The target was ribosomal protein S18 acetylase RimI (or a related acetyltransferase) from Commensalibacter communis.

Target sequence: MPVIHNTKFTIRPLEADNSGLLIDLFVKSIHETANKDYSPEQIKAWSQINPEQWHNKFKELTTWVAITKENFIIGFISLQATHHIEMLYVHPTYQRIGVAAQLLKKLEDQEMIHHIKMLSTDASITAKPFFEKHQFTVVTHQHVYCRGQLLTNFQMKKYF

Starting minibinder sequence: MSEEAAARARAEMNRLLDRLEELRRDPDGDYDEVEDLQWEINRLKRRYGDETGDTAFVLKVYKRMRP

Predicted starting complex, target first:
């Protein structure tokens, strides 16, 4: 999987009505980065999108995107309510250049997070090492049902 | 949250869980409806746990959501 070094990007909010722009990145990220940890059937189930349901979910989320000078979205993070990271995905071509770390930092720097002393997420096996590196700890190992497949993930929390 | 609000939240989550279990027993069940229910139950469970500290009920919800 190629990695593009030296890509410059900025982090900015994305309005919920534009959440459709994220579907391709979401699907590509799962298929190209999770295959070491999940079966093809699990990946297919996890990446299957109903566009209307996707749109409706994003109305409940606050989303920031990493975007290049060419206006190409290379990552996003979505917060549910005030403290739960619902989604964190990075375009597979742009891995290991700090996109996920900068998205997380942007979220942590938001004024609403300053009132909360904790962040939570349900991390995939694939994402768990990233969250551990950023001081999240595993609270619970979980198995969740997704379109006929049982997926392992980890409830994780970070206290400030 | 007030105890009255907590009781309403528990009742709502139990109703959604009953529907989820019903759909999972149906071999022709609608995966999209299951996904919507799971998303909504998880959202309510998280809010409830955060606002009440009732970890016992939260664990019960988690266990019922597993097939």
């Amino acid at each position: 999987m190629p990695v593009i070094h030296n890509t410059k990007f900025t982090i900015r909010p994305l309005e919920a009505d534009n959440s459709g722009l994220l579907i391709d990145l979401f699907v590509k990220s799962i298929h190209e980065t999770a295959n070491k940890d999940y079966s093809p059937e699990q990946i297919k189930a996890w990446s299957q999108i109903n566009p209307e349901q996707w749109h409706n979910k994003f109305k409940e989320l606050t989303t920031w995107v990493a975007i290049t000078k060419e206006n190409f979205i290379i990552g996003f993070i979505s917060l549910q309510a005030t403290h739960h990271i619902e989604m964190l995905y990075v375009h597979p071509t742009y891995q290991r250049i700090g996109v996920a770390a900068q998205l997380l930092k942007k979220l942590e720097d938001q004024e609403m997070i300053h009132h909360i002393k904790m962040l939570s997420t349900d991390a995939s096996i694939t994402a768990k090492p990233f969250f551990e590196k950023h001081q999240f700890t595993v609270v619970t190992h979980q198995h969740v049902y997704c379109r006929g497949q049982l997926l392992t993930n980890f409830q994780m929390k970070k206290y400030f | 949250m007030s105890e009255e609000a907590a009781a309403r939240a528990r009742a709502e989550m139990n109703r959604l869980l009953d529907r989820l279990e019903e759909l999972r027993r149906d071999p022709d069940g609608d995966y999209d409806e299951v996904e919507d229910l799971q998303w909504e139950i998880n959202r309510l469970k998280r809010r409830y746990g955060d606002e009440t500290g009732d970890t016992a009920f939260v664990l019960k919800v988690y266990k019922r959501m597993r097939p």

All structures and binding outcomes described here were computed, not measured.

## Step 1: E35H

Predicted affinity decreased sharply with E35H, in the binder's second helix. The glutamate had rested against target R147 and hydrogen-bonded to its backbone. The histidine variant could not be placed reliably on the target, so its contacts offered no explanation. The starting sequence remained the working design.

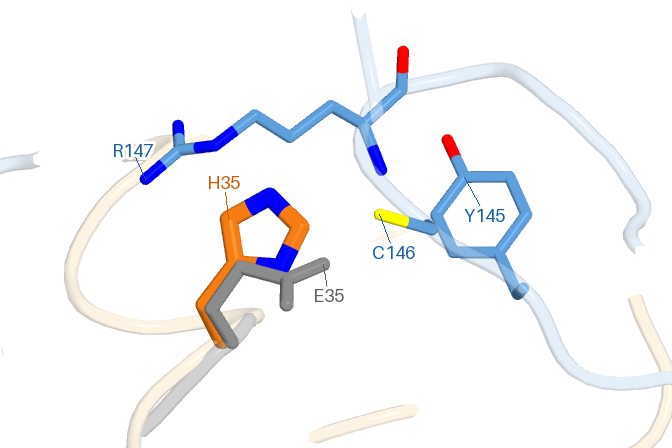
E35H overlaid on the earlier design's pose near target Y145, C146 and R147, with the old side chain gray, the new one orange and target residues blue. Throughout, dashed lines are the polar contacts of just the one model drawn; the discussion ignores those that don't recur across predictions.

## Step 2: R43K

R43K, also in helix 2, came out far ahead in the prediction and entered the working design. Both side chains lay against target Q80, but lysine added a salt bridge to target E60. That pairing probably drove the gain, even though binder E40 now sat close to the like-charged E60.

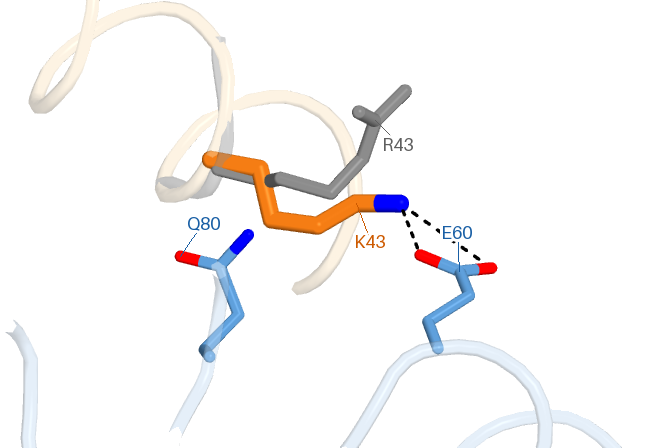
R43K beside target E60 and Q80.

## Step 3: R46Y

R46Y, in helix 2, was expected to reduce affinity greatly and was dropped. Arginine had hydrogen-bonded to target Q80 and H84 and formed a salt bridge with target D122. Tyrosine hydrogen-bonded to H84 and D122 but only leaned on Q80, which also lost its contact with binder K43. New packing by binder W39 and D50 apparently could not offset the disturbed polar network.

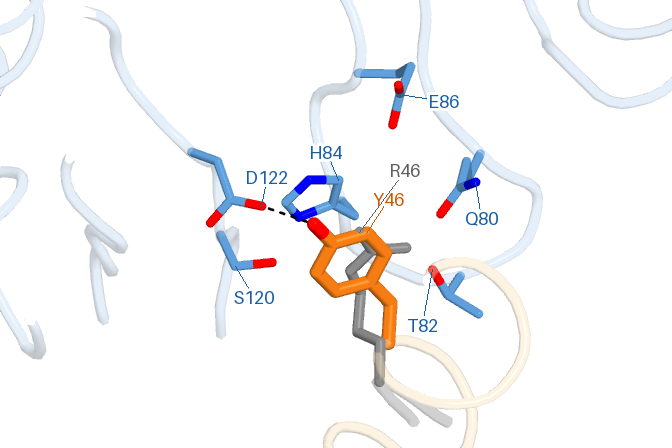
R46Y among target Q80, H84, E86 and D122.

## Step 4: D32P

D32P, early in helix 2, was inferior by the score and was not kept. Proline preserved the backbone hydrogen bond to target Q53 but gave up the hydrogen bond to target N50, the salt bridge to target R147 and the local packing. Binder Y31 and E35 also lost contacts with R147, suggesting that the disruption spread to neighbors.

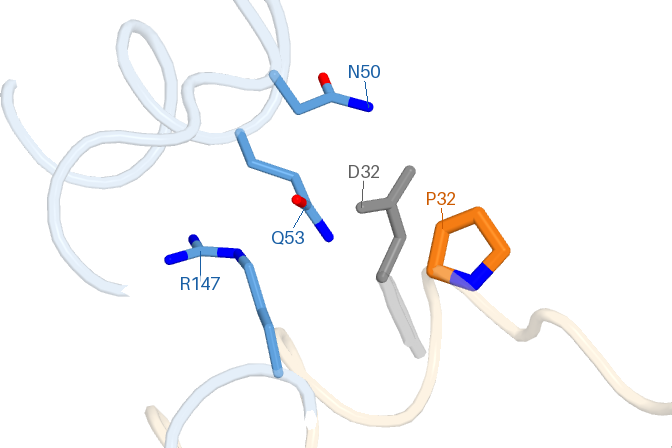
D32P with target N50, Q53 and R147.

## Step 5: R66L

Predicted affinity increased with R66L, in the binder's C-terminal loop, and the replacement was carried forward. Arginine had only grazed target H143 in the working design, whereas leucine settled against it. A compact nonpolar side chain probably suited the histidine ring better than a long, charged one.

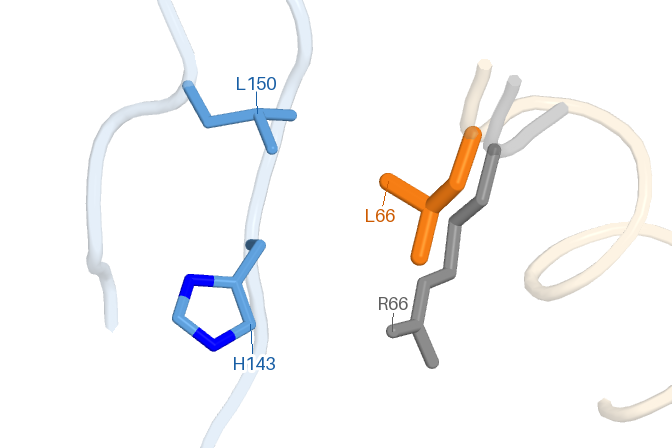
R66L near target H143 and L150.

## Step 6: W39D

W39D, midway along helix 2, was expected to hurt and was set aside. Tryptophan had covered target K57 and E86 and hydrogen-bonded to target E60. Aspartate formed a salt bridge with K57 but brought its negative charge near E86. That repulsion and the loss of the large ring likely outweighed the new salt bridges, including those made by binder R46 and D50.

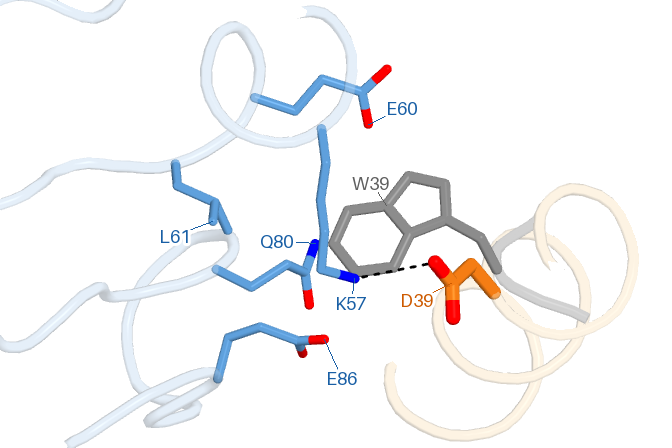
W39D with target K57, E60, L61, Q80 and E86.

## Step 7: R46K

R46K fell far behind in the prediction, so arginine stayed. Lysine still lay against target H84 and made a salt bridge with target D122, but the hydrogen bonds to target Q80 and H84 disappeared. Positive charge alone thus seemed insufficient. Tyrosine had also lost the Q80 bond, which pointed to a need for arginine's branched hydrogen-bond donor group.

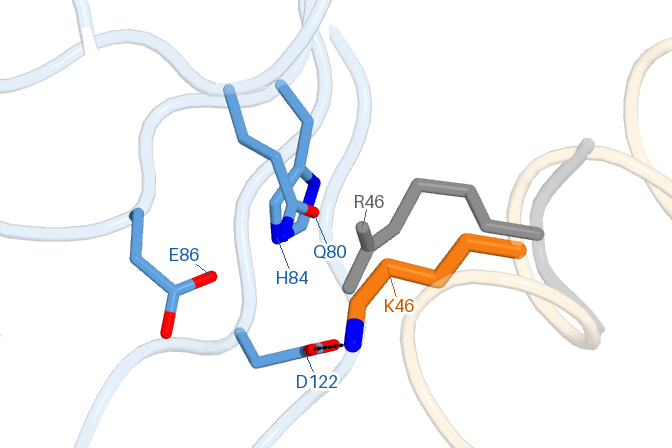
R46K among target Q80, H84, E86 and D122.

## Step 8: R24F

R24F, in helix 1, was expected to enhance affinity and joined the working design. Arginine had scarcely reached target Y145, while phenylalanine packed against it, plausibly burying more of the aromatic surface. Binder E35 also exchanged its hydrogen bond to the backbone of target R147 for a salt bridge with that residue.

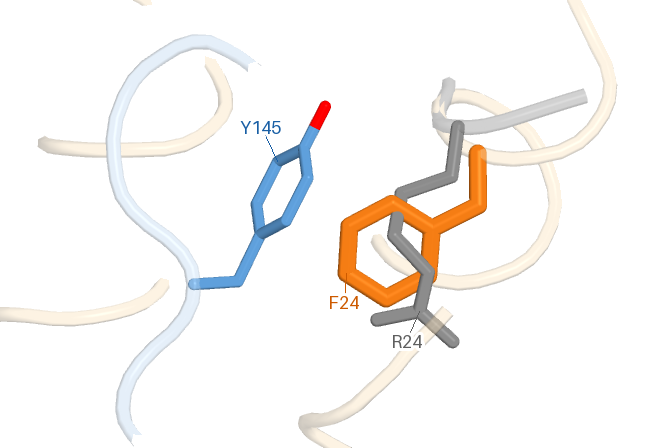
R24F beside target Y145.

## Step 9: E35D

Predicted affinity was essentially unchanged by E35D, and glutamate was retained. The shorter aspartate lost the salt bridge to target R147 and only brushed that residue and target Q53. The bridge therefore appeared to contribute little, as is common for ion pairs open to water.

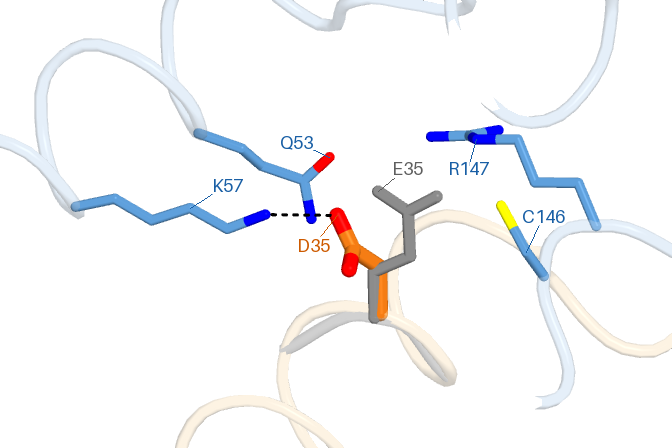
E35D near target Q53, K57, C146 and R147.

## Step 10: P67V

P67V, at the binder's last residue, came out behind in the prediction and was not adopted. Proline and valine both rested on target Y145, so the contacts did not explain the difference. Proline's ring may have helped by restraining the end of the chain.

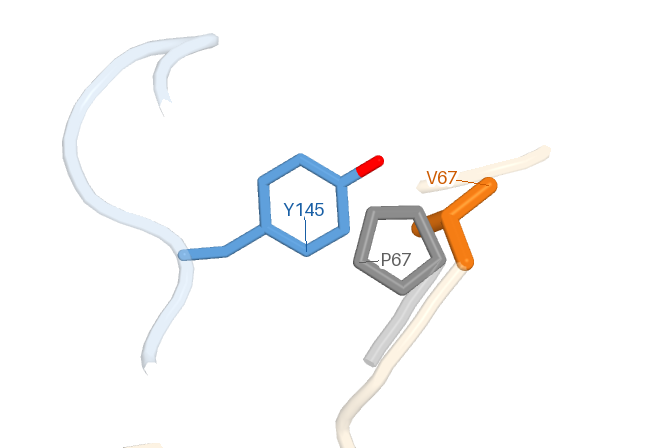
P67V beside target Y145.

## Step 11: Y31D

Y31D, near the start of helix 2, was level with the working design by the score and was not taken up. Tyrosine had contacted target R147 and G148, whereas aspartate touched only R147 and formed no salt bridge with it. The aromatic ring seemed dispensable here.

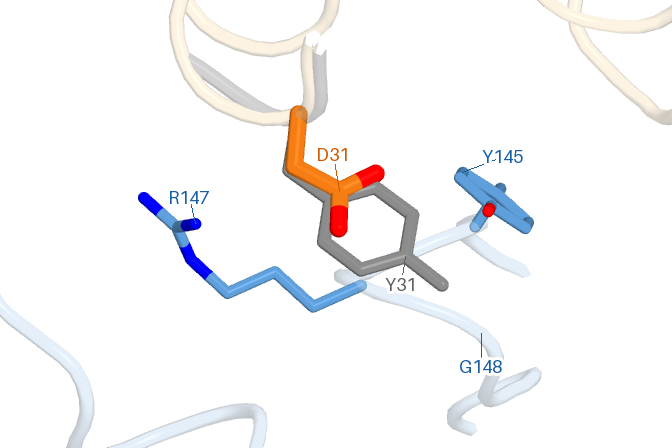
Y31D with target Y145, R147 and G148.

## Step 12: Y31F

Y31F was expected neither to help nor to hurt, and tyrosine stayed. Without the hydroxyl, the ring still lay against target R147 but no longer met target G148. Together with Y31D, this suggested that the G148 contact mattered little.

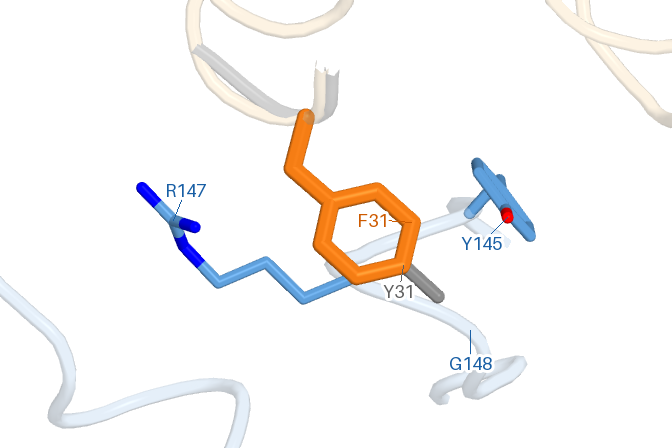
Y31F with target Y145, R147 and G148.

## Step 13: A56E

A56E, in helix 3, left predicted affinity about where it was and was not carried forward. Neither alanine nor glutamate made lasting contact with the target, which probably explained why the added charge was tolerated.

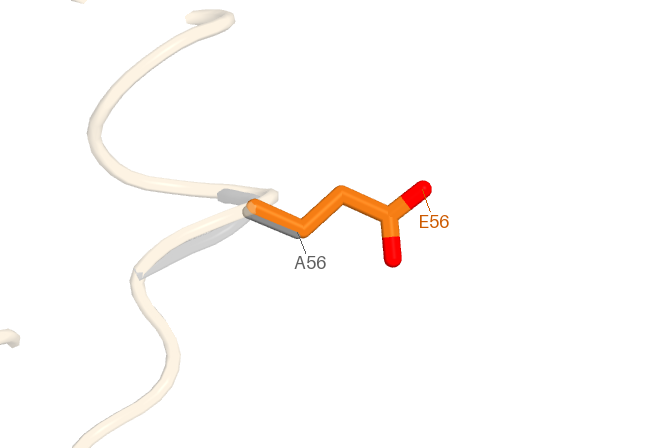
A56E, with no target residue near enough to be drawn.

## Step 14: F24I

F24I drew even in the prediction, so the working design kept phenylalanine. Isoleucine maintained the packing against target Y145, and binder P67 picked up a contact with target L150. A branched aliphatic side chain could apparently stand in for the ring.

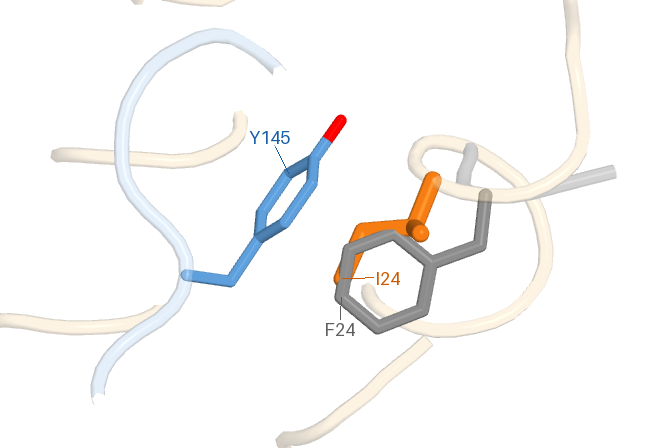
F24I beside target Y145.

## Step 15: E35S

No clear change in affinity was expected from E35S, and it was not kept. Serine gave up the salt bridge to target R147 and made only glancing contact with target Q53 and K57. Since even the charge seemed unnecessary, the large penalty for E35H probably reflected something about histidine itself more than the loss of glutamate.

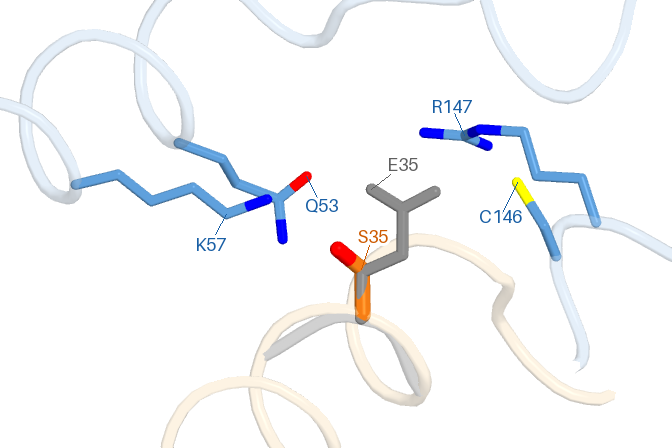
E35S near target Q53, K57, C146 and R147.

## Step 16: F24L

By the score, F24L was comparable to the working design, which stayed as it was. Leucine sat against target Y145 just as phenylalanine and isoleucine had. The advantage over the original arginine thus seemed to come from hydrophobic contact, with little dependence on exact shape.

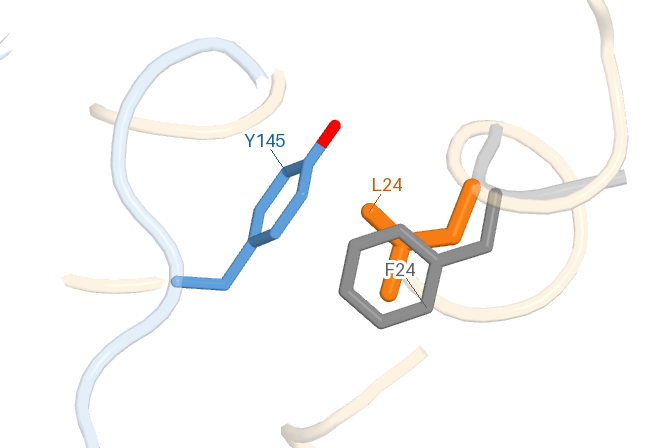
F24L beside target Y145.

## Step 17: D32N

Predicted affinity held steady with D32N, and aspartate was retained. Asparagine kept the packing against target N50 and Q53 and the backbone hydrogen bond to Q53. It lost the hydrogen bond to N50 and met target R147 through a hydrogen bond in place of a salt bridge. The contrast with proline suggested that packing and a polar link to R147 mattered more than charge.

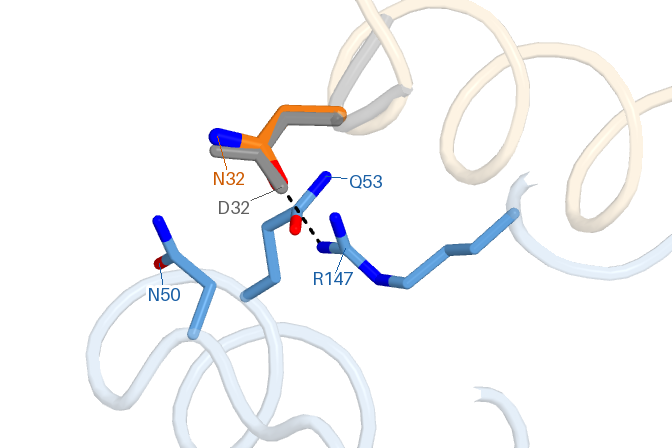
D32N with target N50, Q53 and R147.

## Step 18: M65Y

M65Y, in helix 3, was markedly inferior by the score and was discarded. Methionine had lightly touched target Y145, while tyrosine found no stable contact. Binder Y62 lost its hydrogen bond to the backbone of target H143, although binder R46 gained a salt bridge to target D122. The bulkier ring may have shifted helix 3, but the contacts only partly explained so large a drop.

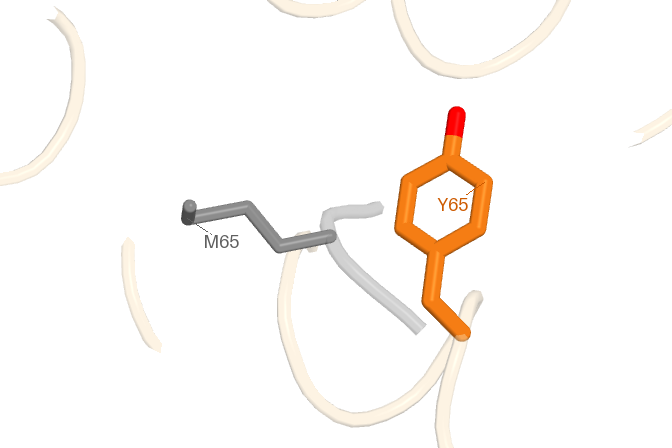
M65Y, with the old binder overlaid on the new pose and no target residue near enough to be drawn.

## The final design

The best design overall carried R24F+R43K+R66L. It came out far ahead of the starting sequence in the prediction, and its interface was modelled with confidence.

Final sequence: MSEEAAARARAEMNRLLDRLEELFRDPDGDYDEVEDLQWEINKLKRRYGDETGDTAFVLKVYKRMLP

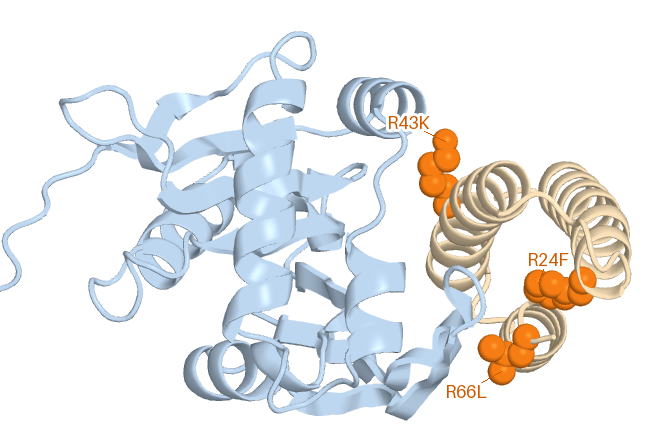
The final complex, with the target pale blue, the binder pale orange and the side chains changed by R24F+R43K+R66L as orange spheres.

## What the predictions favored

The predictions favored a binder whose second helix carried most of the interface. The strongest preferences were for arginine at position 46, hydrogen-bonded to target Q80 and H84, and for lysine over arginine at 43, paired with target E60. Position 39 did better with tryptophan spread across target K57, E60, L61 and E86, and position 32 with a small polar residue, aspartate or asparagine, reaching target R147.

Around target H143 and Y145, the predictions favored nonpolar side chains on the binder: phenylalanine, isoleucine or leucine at 24, leucine at 66 and proline at 67. Binder positions 31 and 56 tolerated the replacements tried, and 35 accepted glutamate, aspartate or serine.

The binder residues to avoid, by these predictions, were chiefly histidine at 35, tyrosine or lysine at 46 and tyrosine at 65, followed by proline at 32, aspartate at 39 and valine at 67. A new salt bridge was favored where it added to existing contacts, but not where it came at the cost of hydrogen bonds or broad packing.